User: A phenylalanine in a loop of the flagellar assembly factor FliW lies against the first helix of an 82-residue minibinder.

The target sequence is MKIATTRFGDVDVPESEVYSFPEGILGFSDIRQYVVLNNPKGGPFQWLQSLELPSLAFVVCDPRIFMSDYKIKVKEEDISSIKLYDIAGGFVLVIVTVPKDPMEMTANLLGPLIFNPKEKLAKQLVLSESGYTTKHKILKGDEQGSVKD

The starting binder is NKNADPKDIAVMLLYYYLAIRKAKSTEELLSYIREALSFFEEKGQKRIASKFREALEEVEKNAGKLSLRELKRIFVRILAEN

In silico complex, binder last:
């Protein structure tokens, strides 16, 4: 299928690659259909592109690329709405905010996106008691300044 | 296009940041820092290039004196500073 995007123009994507977010993403609850596009230039970032709003795309990445010990403690009831019964059956991306100064880029570790690749369903969790932040500075390492090997 | 999108710059910045953190030797660490410096200079990213230049100088100064882990901490600290 062909989708319109402001960043990439018209993009041809298989319908089988489309994810449904039944509850949407925070601040965009009425926009529910997305595709994950690879960055043409490579690197760790991907784009979560709306099928419904050409101008809406989130920069996303696997949080373990910059925080290898990132963990999601989740109850089955939190992910059963996307027909996922074990977190290991899915994959995780976090939204990255890139300001004018790319050195200050942040990741929303509190609100990860959980994807069920079998059912093509996804949702945003809120890890309320995790101690994670919505504005984790990616280039600062841990907030205590440690480098992890 | 002359005006690099901050997101495109961020992609390469994270690539080099991770490559440096995962370097297995001081030689590999320095090689990535030099490559990043050259890349960001070529892209006209003066502030970012300045950080990599400072990191290169401090890591080279300490390469025979500090462990790989300590050298990586210097790099991370320099990028974290304003």
């Amino acid at each position: 299928m062909k989708i319109a995007t402001t960043r990439f123009g018209d993009v041809d994507v298989p319908e089988s690659e489309v994810y449904s977010f039944p509850e949407g993403i925070l601040g965009f609850s009425d926009i529910r259909q997305y595709v994950v596009l690879n960055n043409p230039k490579g690197g760790p970032f991907q784009w979560l592109q709306s099928l419904e709003l050409p101008s809406l795309a989130f920069v996303v990445c696997d949080p373990r690329i910059f925080m290898s010990d990132y963990k999601i403690k989740v109850k089955e009831e939190d992910i059963s709405s996307i027909k996922l019964y074990d977190i290991a059956g899915g994959f995780v991306l976090v939204i990255v905010t890139v300001p004018k100064d790319p050195m200050e880029m942040t990741a929303n570790l509190l609100g990860p996106l959980i994807f069920n690749p079998k059912e093509k369903l996804a949702k945003q969790l809120v890890l309320s008691e995790s101690g994670y932040t919505t504005k984790h500075k990616i280039l600062k390492g841990d907030e205590q300044g440690s480098v992890k090997d | 296009n002359k005006n690099a999108d901050p997101k495109d710059i961020a992609v390469m910045l994270l690539y080099y940041y991770l490559a440096i953190r995962k370097a297995k030797s001081t030689e590999e660490l320095l090689s990535y820092i030099r490559e990043a410096l050259s890349f960001f200079e070529e892209k006209g990213q003066k502030r970012i290039a300045s950080k990599f230049r400072e990191a290169l100088e401090e890591v080279e100064k300490n390469a025979g004196k500090l462990s790989l882990r300590e050298l990586k901490r210097i790099f991370v600290r320099i990028l974290a500073e304003n």

How should I read the comparisons?

Reply: All structures and effects come from computation, not experiment. Each design is compared with the reference, the best so far. Substituted residues belong to the binder, and their contact partners to FliW.

User: Loop residue D5 forms a salt bridge with target R7, and P6, in helix 1, grazes V98 through P102. So if I introduce D5R and P6E, does predicted binding go down?

Reply: Yes, it drops. E6 still only grazes, and R5 loses the bridge, plausibly because arginine repels arginine.

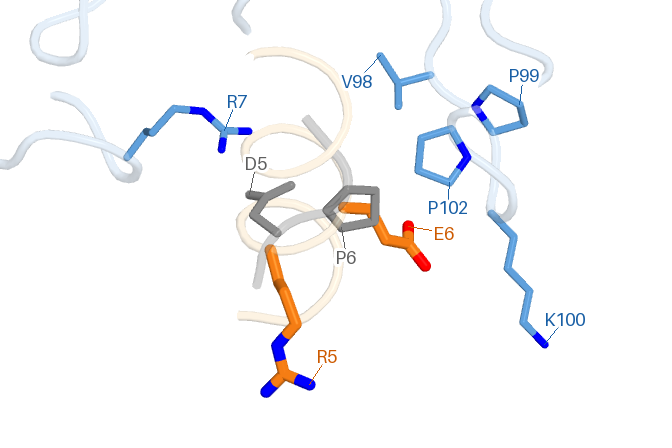
D5R and P6E near target R7 and V98 through P102, with old side chains gray, new ones orange and target residues blue. Dashes in these pictures mark polar contacts in a single prediction; the description keeps to bonds found in a majority of the models.

User: In helix 1, L13 sits against P102, M103, M105 and L139, and L14 against P44 and F45. Statement: L13Y with L14Y would impair recognition. True?

Reply: Not true; predicted recognition stays about steady, and the reference stands. The pose changes, with Y13 meeting F45, V59, V96, V98 and M105, and Y14 meeting K41, G43, P44 and F45. The rings seem to find comparable packing.

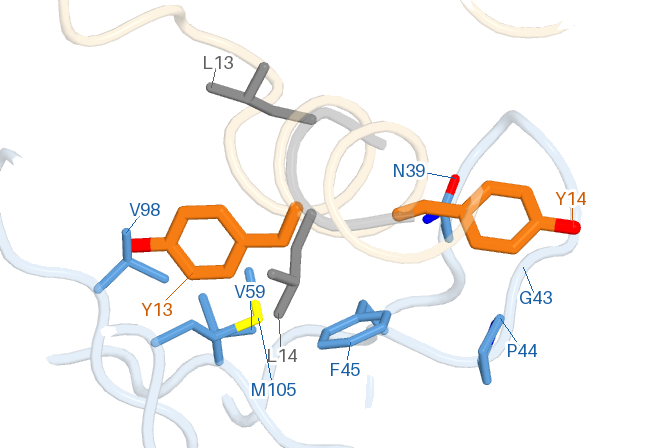
L13Y and L14Y near target F45, V59 and M105, with the old binder laid onto the new pose.

User: Y17, in helix 1, rests on L139. D5N with Y17L: keep or toss, binding-wise?

Reply: Toss; predicted binding worsens greatly, and no reliable pose emerges. Losing the aspartate's charge or the tyrosine's reach could be responsible.

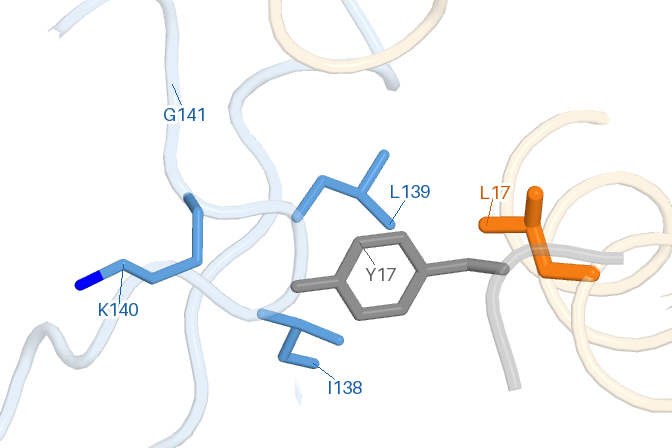
Y17L beside target I138 through G141.

User: R21 in helix 1 brushes V147, and R69 in helix 4 brushes D149. Do R21A and R69Q lower predicted binding?

Reply: Yes, sharply. A21 loses contact, Q69 skims V147 and D149, and binder A80 leaves K140. Such light contacts hardly explain so large a drop.

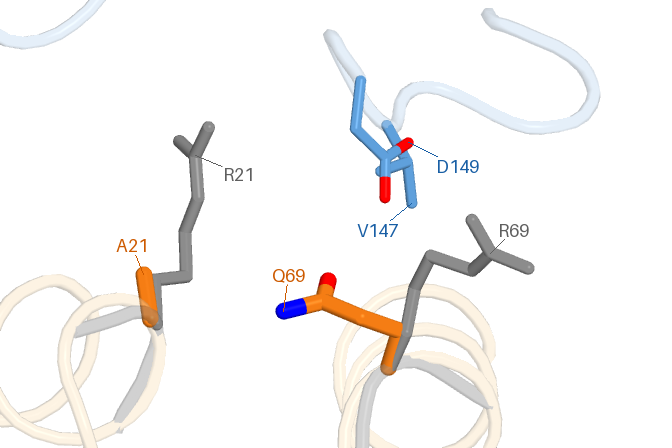
R21A and R69Q near target V147 and D149, with the old binder laid onto the new pose.

User: L13 occupies its hydrophobic patch, while R73, in helix 4, grazes V147. Statement: L13E with R73F would impair recognition. True?

Reply: True, predicted recognition suffers badly, with no dependable pose. Burying a charge among nonpolar side chains is the likely cost, though R73F may contribute.

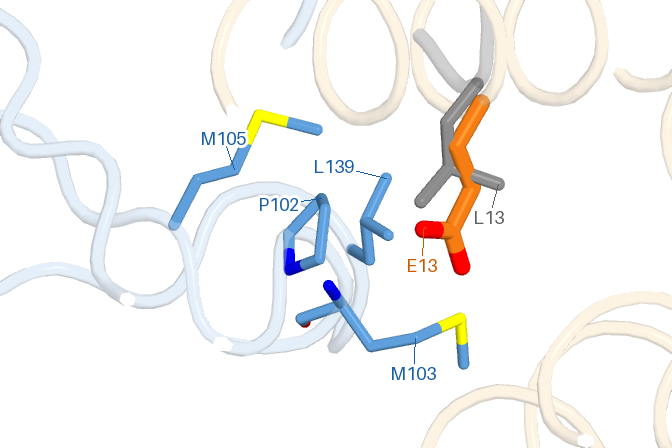
L13E near target P102, M103, M105 and L139, with the variant laid onto the earlier pose.

User: The binder's terminal N82 just reaches E104. L13A, at that same patch, with N82Q: keep or toss?

Reply: Toss; predicted binding is far worse. Q82 gains a hydrogen bond to E104, but A13 loses steady contact. Alanine is probably too short to fill the patch.

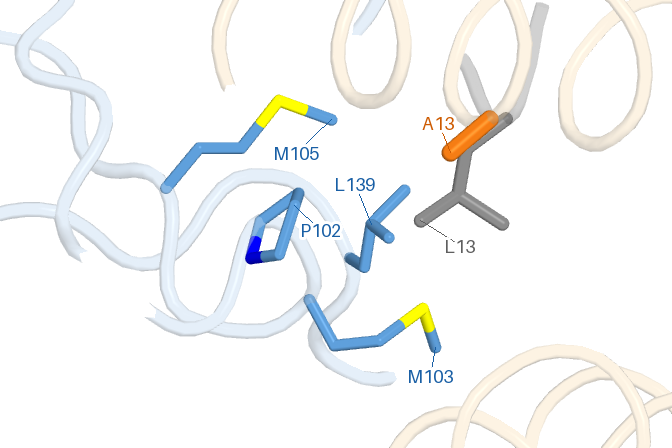
L13A facing target P102, M103, M105 and L139.

User: In helix 1, K7 lies on W47, V59 and V98, near target R7, and Y15 has no steady partner. If I introduce K7F and Y15D, does predicted binding go down?

Reply: No, it goes up, making this the reference. F7 contacts N39, F45, W47 and V59, D15 grazes G43 and P44, and binder D8 gains a salt bridge with K41. A ring plausibly suits this nonpolar surface and removes repulsion from R7, though neither substitution is isolated.

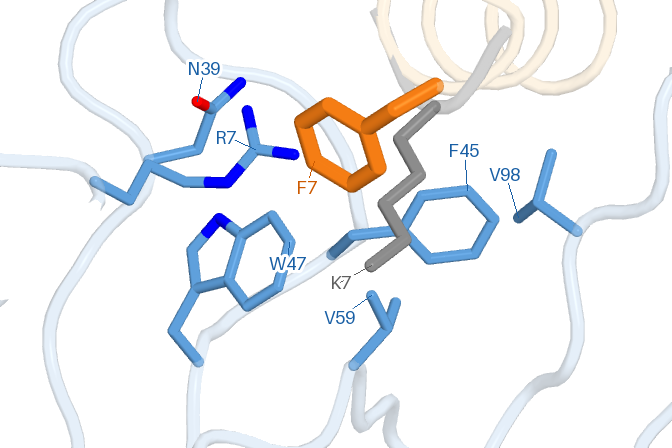
K7F among target R7, N39, F45, W47, V59 and V98.

User: V11, in helix 1, touches F45, and A80, in helix 4, touches K140. Statement: V11E with A80G would impair recognition. True?

Reply: Not true; predicted recognition improves, and both carry forward. E11 lies along G43, P44 and F45, hydrogen bonding to N39 and the F45 backbone, while G80 only skims L139 and K140. Binder F7 trades N39 and F45 for V98, A10 gains F45, and D8 loses its bridge. The new hydrogen bonds may outweigh those losses.

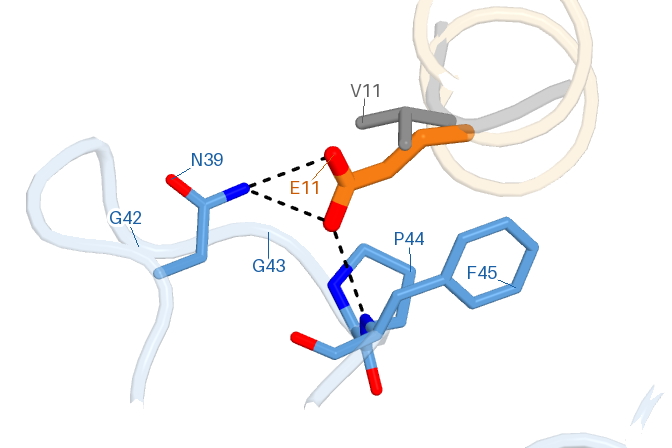
V11E beside target N39 and G42 through F45.

User: D5 still pairs with target R7, and Y17 rests on L139. D5L with Y17R: keep or toss?

Reply: Toss; predicted binding falls steeply. R17 retains L139 and hydrogen bonds to the I138 backbone, but L5 loses the bridge, and binder F7, L13 and K51 give up V98, M105 and M103, respectively. New contacts with I65 and F45 apparently cannot compensate.

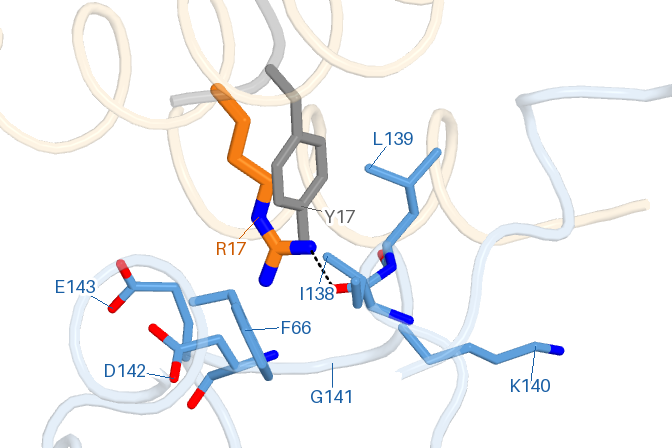
Y17R near target F66 and I138 through E143.

User: A10, in helix 1, nestles against F45, V98 and M105, and K72, in helix 4, against V147. Do A10I and K72E lower predicted binding?

Reply: Yes, by a lot. I10 keeps F45 and V98 but loses M105, E72 lets go, and binder F7 loses V98. A branched side chain may crowd this spot, although the charge reversal could also matter.

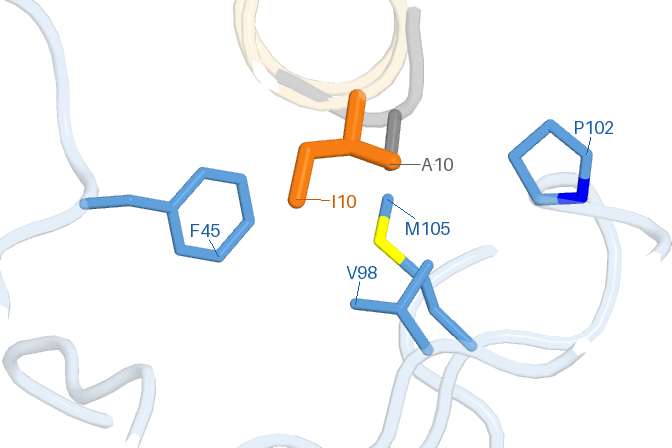
A10I among target F45, V98, P102 and M105.

User: F7 touches target R7, W47, V59 and V98, and R21 now hydrogen bonds to the S146 backbone. Statement: F7I with R21I would impair recognition. True?

Reply: Not true; predicted recognition barely changes, so the reference stays. I7 covers F45, W47, V59 and V98, while I21 grazes S146 and V147. Position 7 seems to need nonpolar bulk more than aromaticity.

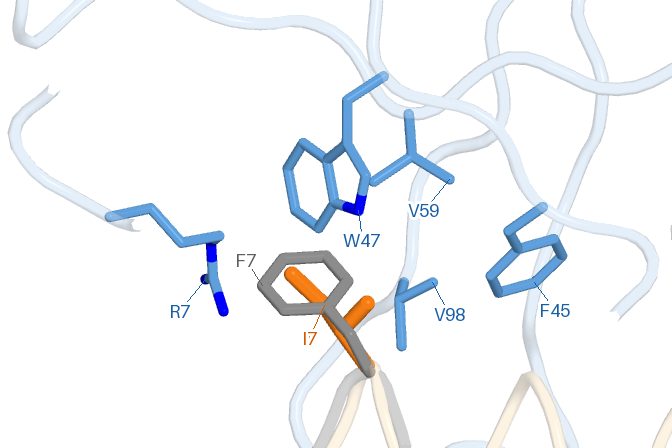
F7I among target R7, F45, W47, V59 and V98.

User: F7 covers W47, and E11 bonds to N39 and the F45 backbone. F7G with E11R: keep or toss?

Reply: Toss; predicted binding worsens. G7 makes no steady contact, and R11 touches G43 and F45 but loses the hydrogen bonds and approaches the like-charged K41. Either change could account for it.

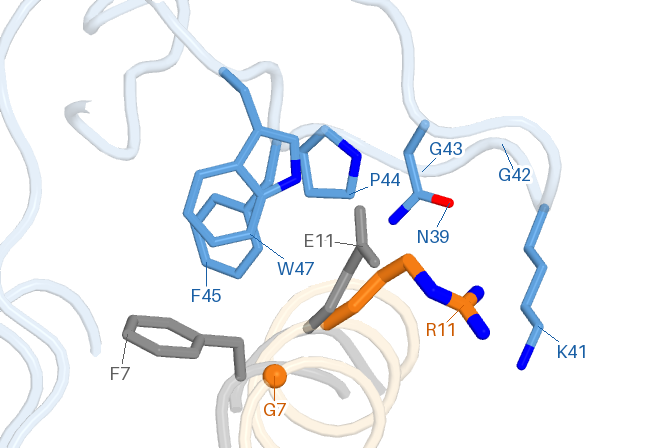
F7G and E11R near target N39, K41, F45 and W47.

User: R21 holds S146, and K51, in helix 3, leans on M103. If I introduce R21N and K51Y, does predicted binding go down?

Reply: Yes, it drops. Y51 retains M103, while N21 loses contact. Since R21I also gave up the hydrogen bond without an evident penalty, the cause is unclear.

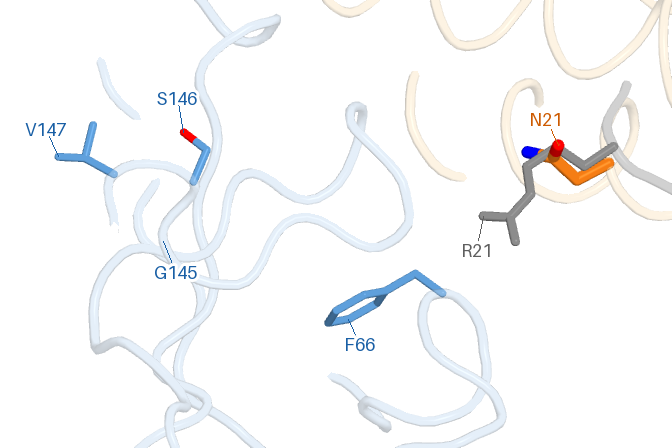
R21N near target F66 and G145 through V147.

User: E11 bonds to N39, and L13 sits between M103 and L139. Statement: E11L with L13K would impair recognition. True?

Reply: True, predicted recognition is severely impaired, and no pose is trustworthy. Leucine cannot make glutamate's hydrogen bonds, and lysine probably fares poorly in the hydrophobic patch.

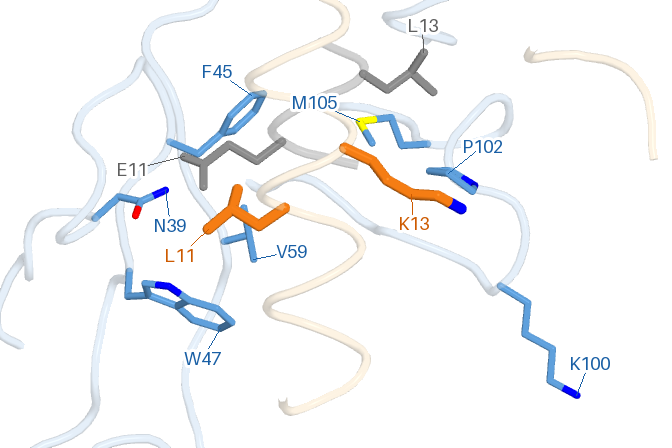
E11L and L13K near target N39, F45, P102 and M105.

User: R47, in helix 3, forms a salt bridge with D101, and G80 skims L139 and K140. R47K with G80A: keep or toss?

Reply: Either; predicted binding is essentially unaffected, so the reference remains. K47 preserves the bridge, and A80 regains packing and a backbone hydrogen bond with K140. This hints that V11E mattered more than A80G earlier.

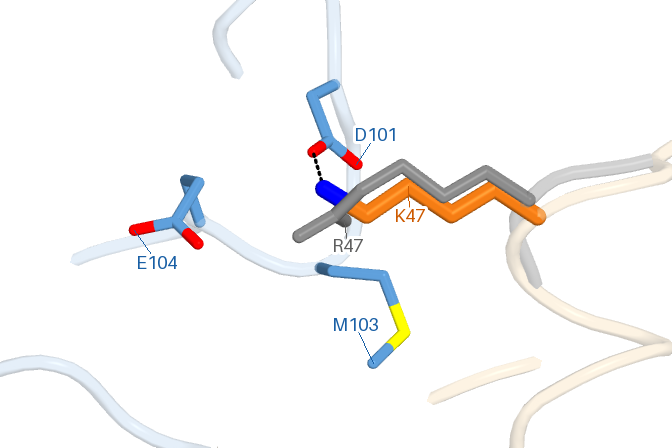
R47K beside target D101, M103 and E104.

User: P6 grazes V98, and A19, also in helix 1, has no steady partner. Do P6L and A19S lower predicted binding?

Reply: No, it rises, and this becomes the reference. L6 settles against V98, K100 and P102, while S19 stays uninvolved. Binder L14 gains M105 as A10 loses it, and I9 leaves P102. Leucine's longer reach is the likelier explanation, though it is not tested alone.

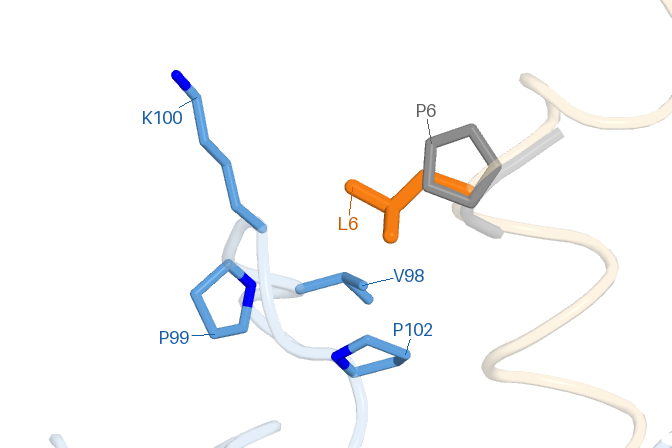
P6L beside target V98 through P102.

User: F39, in helix 2, has no steady contact, and L79, in helix 4, touches M103. Statement: F39W with L79M would impair recognition. True?

Reply: Not true; predicted recognition holds about level, leaving the reference unchanged. W39 stays clear, M79 keeps M103, and binder I9 regains P102. Both swaps seem to preserve the existing chemistry.

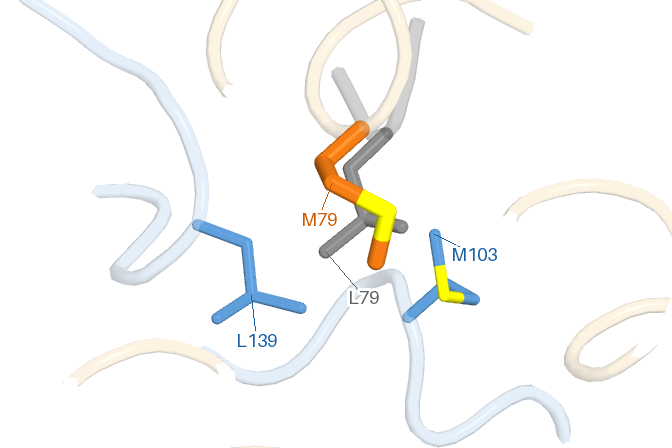
L79M near target M103 and L139.

User: Loop residue N3 has no steady partner, and A10 touches F45 and V98. N3V with A10G: keep or toss?

Reply: Toss; predicted binding worsens. V3 finds no partner, and G10 only brushes its neighbors, though binder L6 gains P99. Glycine probably leaves a gap and loosens the helix.

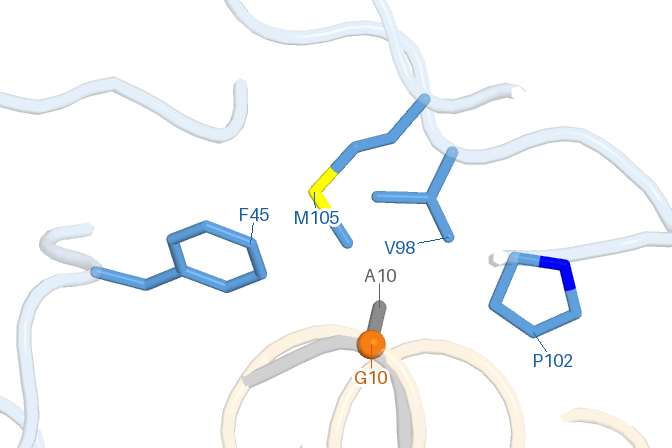
A10G facing target F45, V98, P102 and M105.

User: Which design comes out best?

Reply: The one carrying P6L, K7F, V11E, Y15D, A19S and A80G. It is predicted to bind far better than the start, with a confidently modelled interface.

Its sequence is NKNADLFDIAEMLLDYYLSIRKAKSTEELLSYIREALSFFEEKGQKRIASKFREALEEVEKNAGKLSLRELKRIFVRILGEN

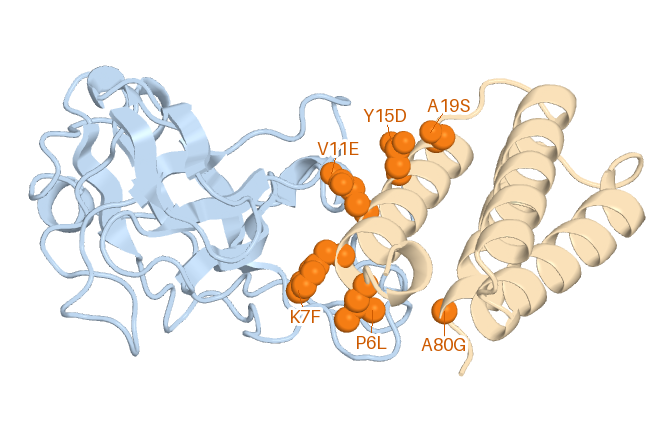
The final complex, with the target pale blue, the binder pale orange and side chains that differ from the start as orange spheres.

User: So what does FliW want from a binder?

Reply: The predictions favor a largely nonpolar face on helix 1. That means leucine at 6 against target V98 and P102, phenylalanine or isoleucine at 7 over W47 and V59, and alanine at 10 beside F45. Leucines at 13 and 14 cover the M103 patch and F45, and Y17 and L18 reach target L139 and I65. Binder I48, K51 and L79 also contact M103.

Around that face, they favor glutamate at 11 for target N39 and the F45 backbone, aspartate at 5 near target R7, and a positive charge at 47 for D101. They argue against charge or alanine at 13, glycine at 7 or 10, isoleucine at 10, and replacing D5. Because substitutions came in pairs, each of these preferences remains an inference.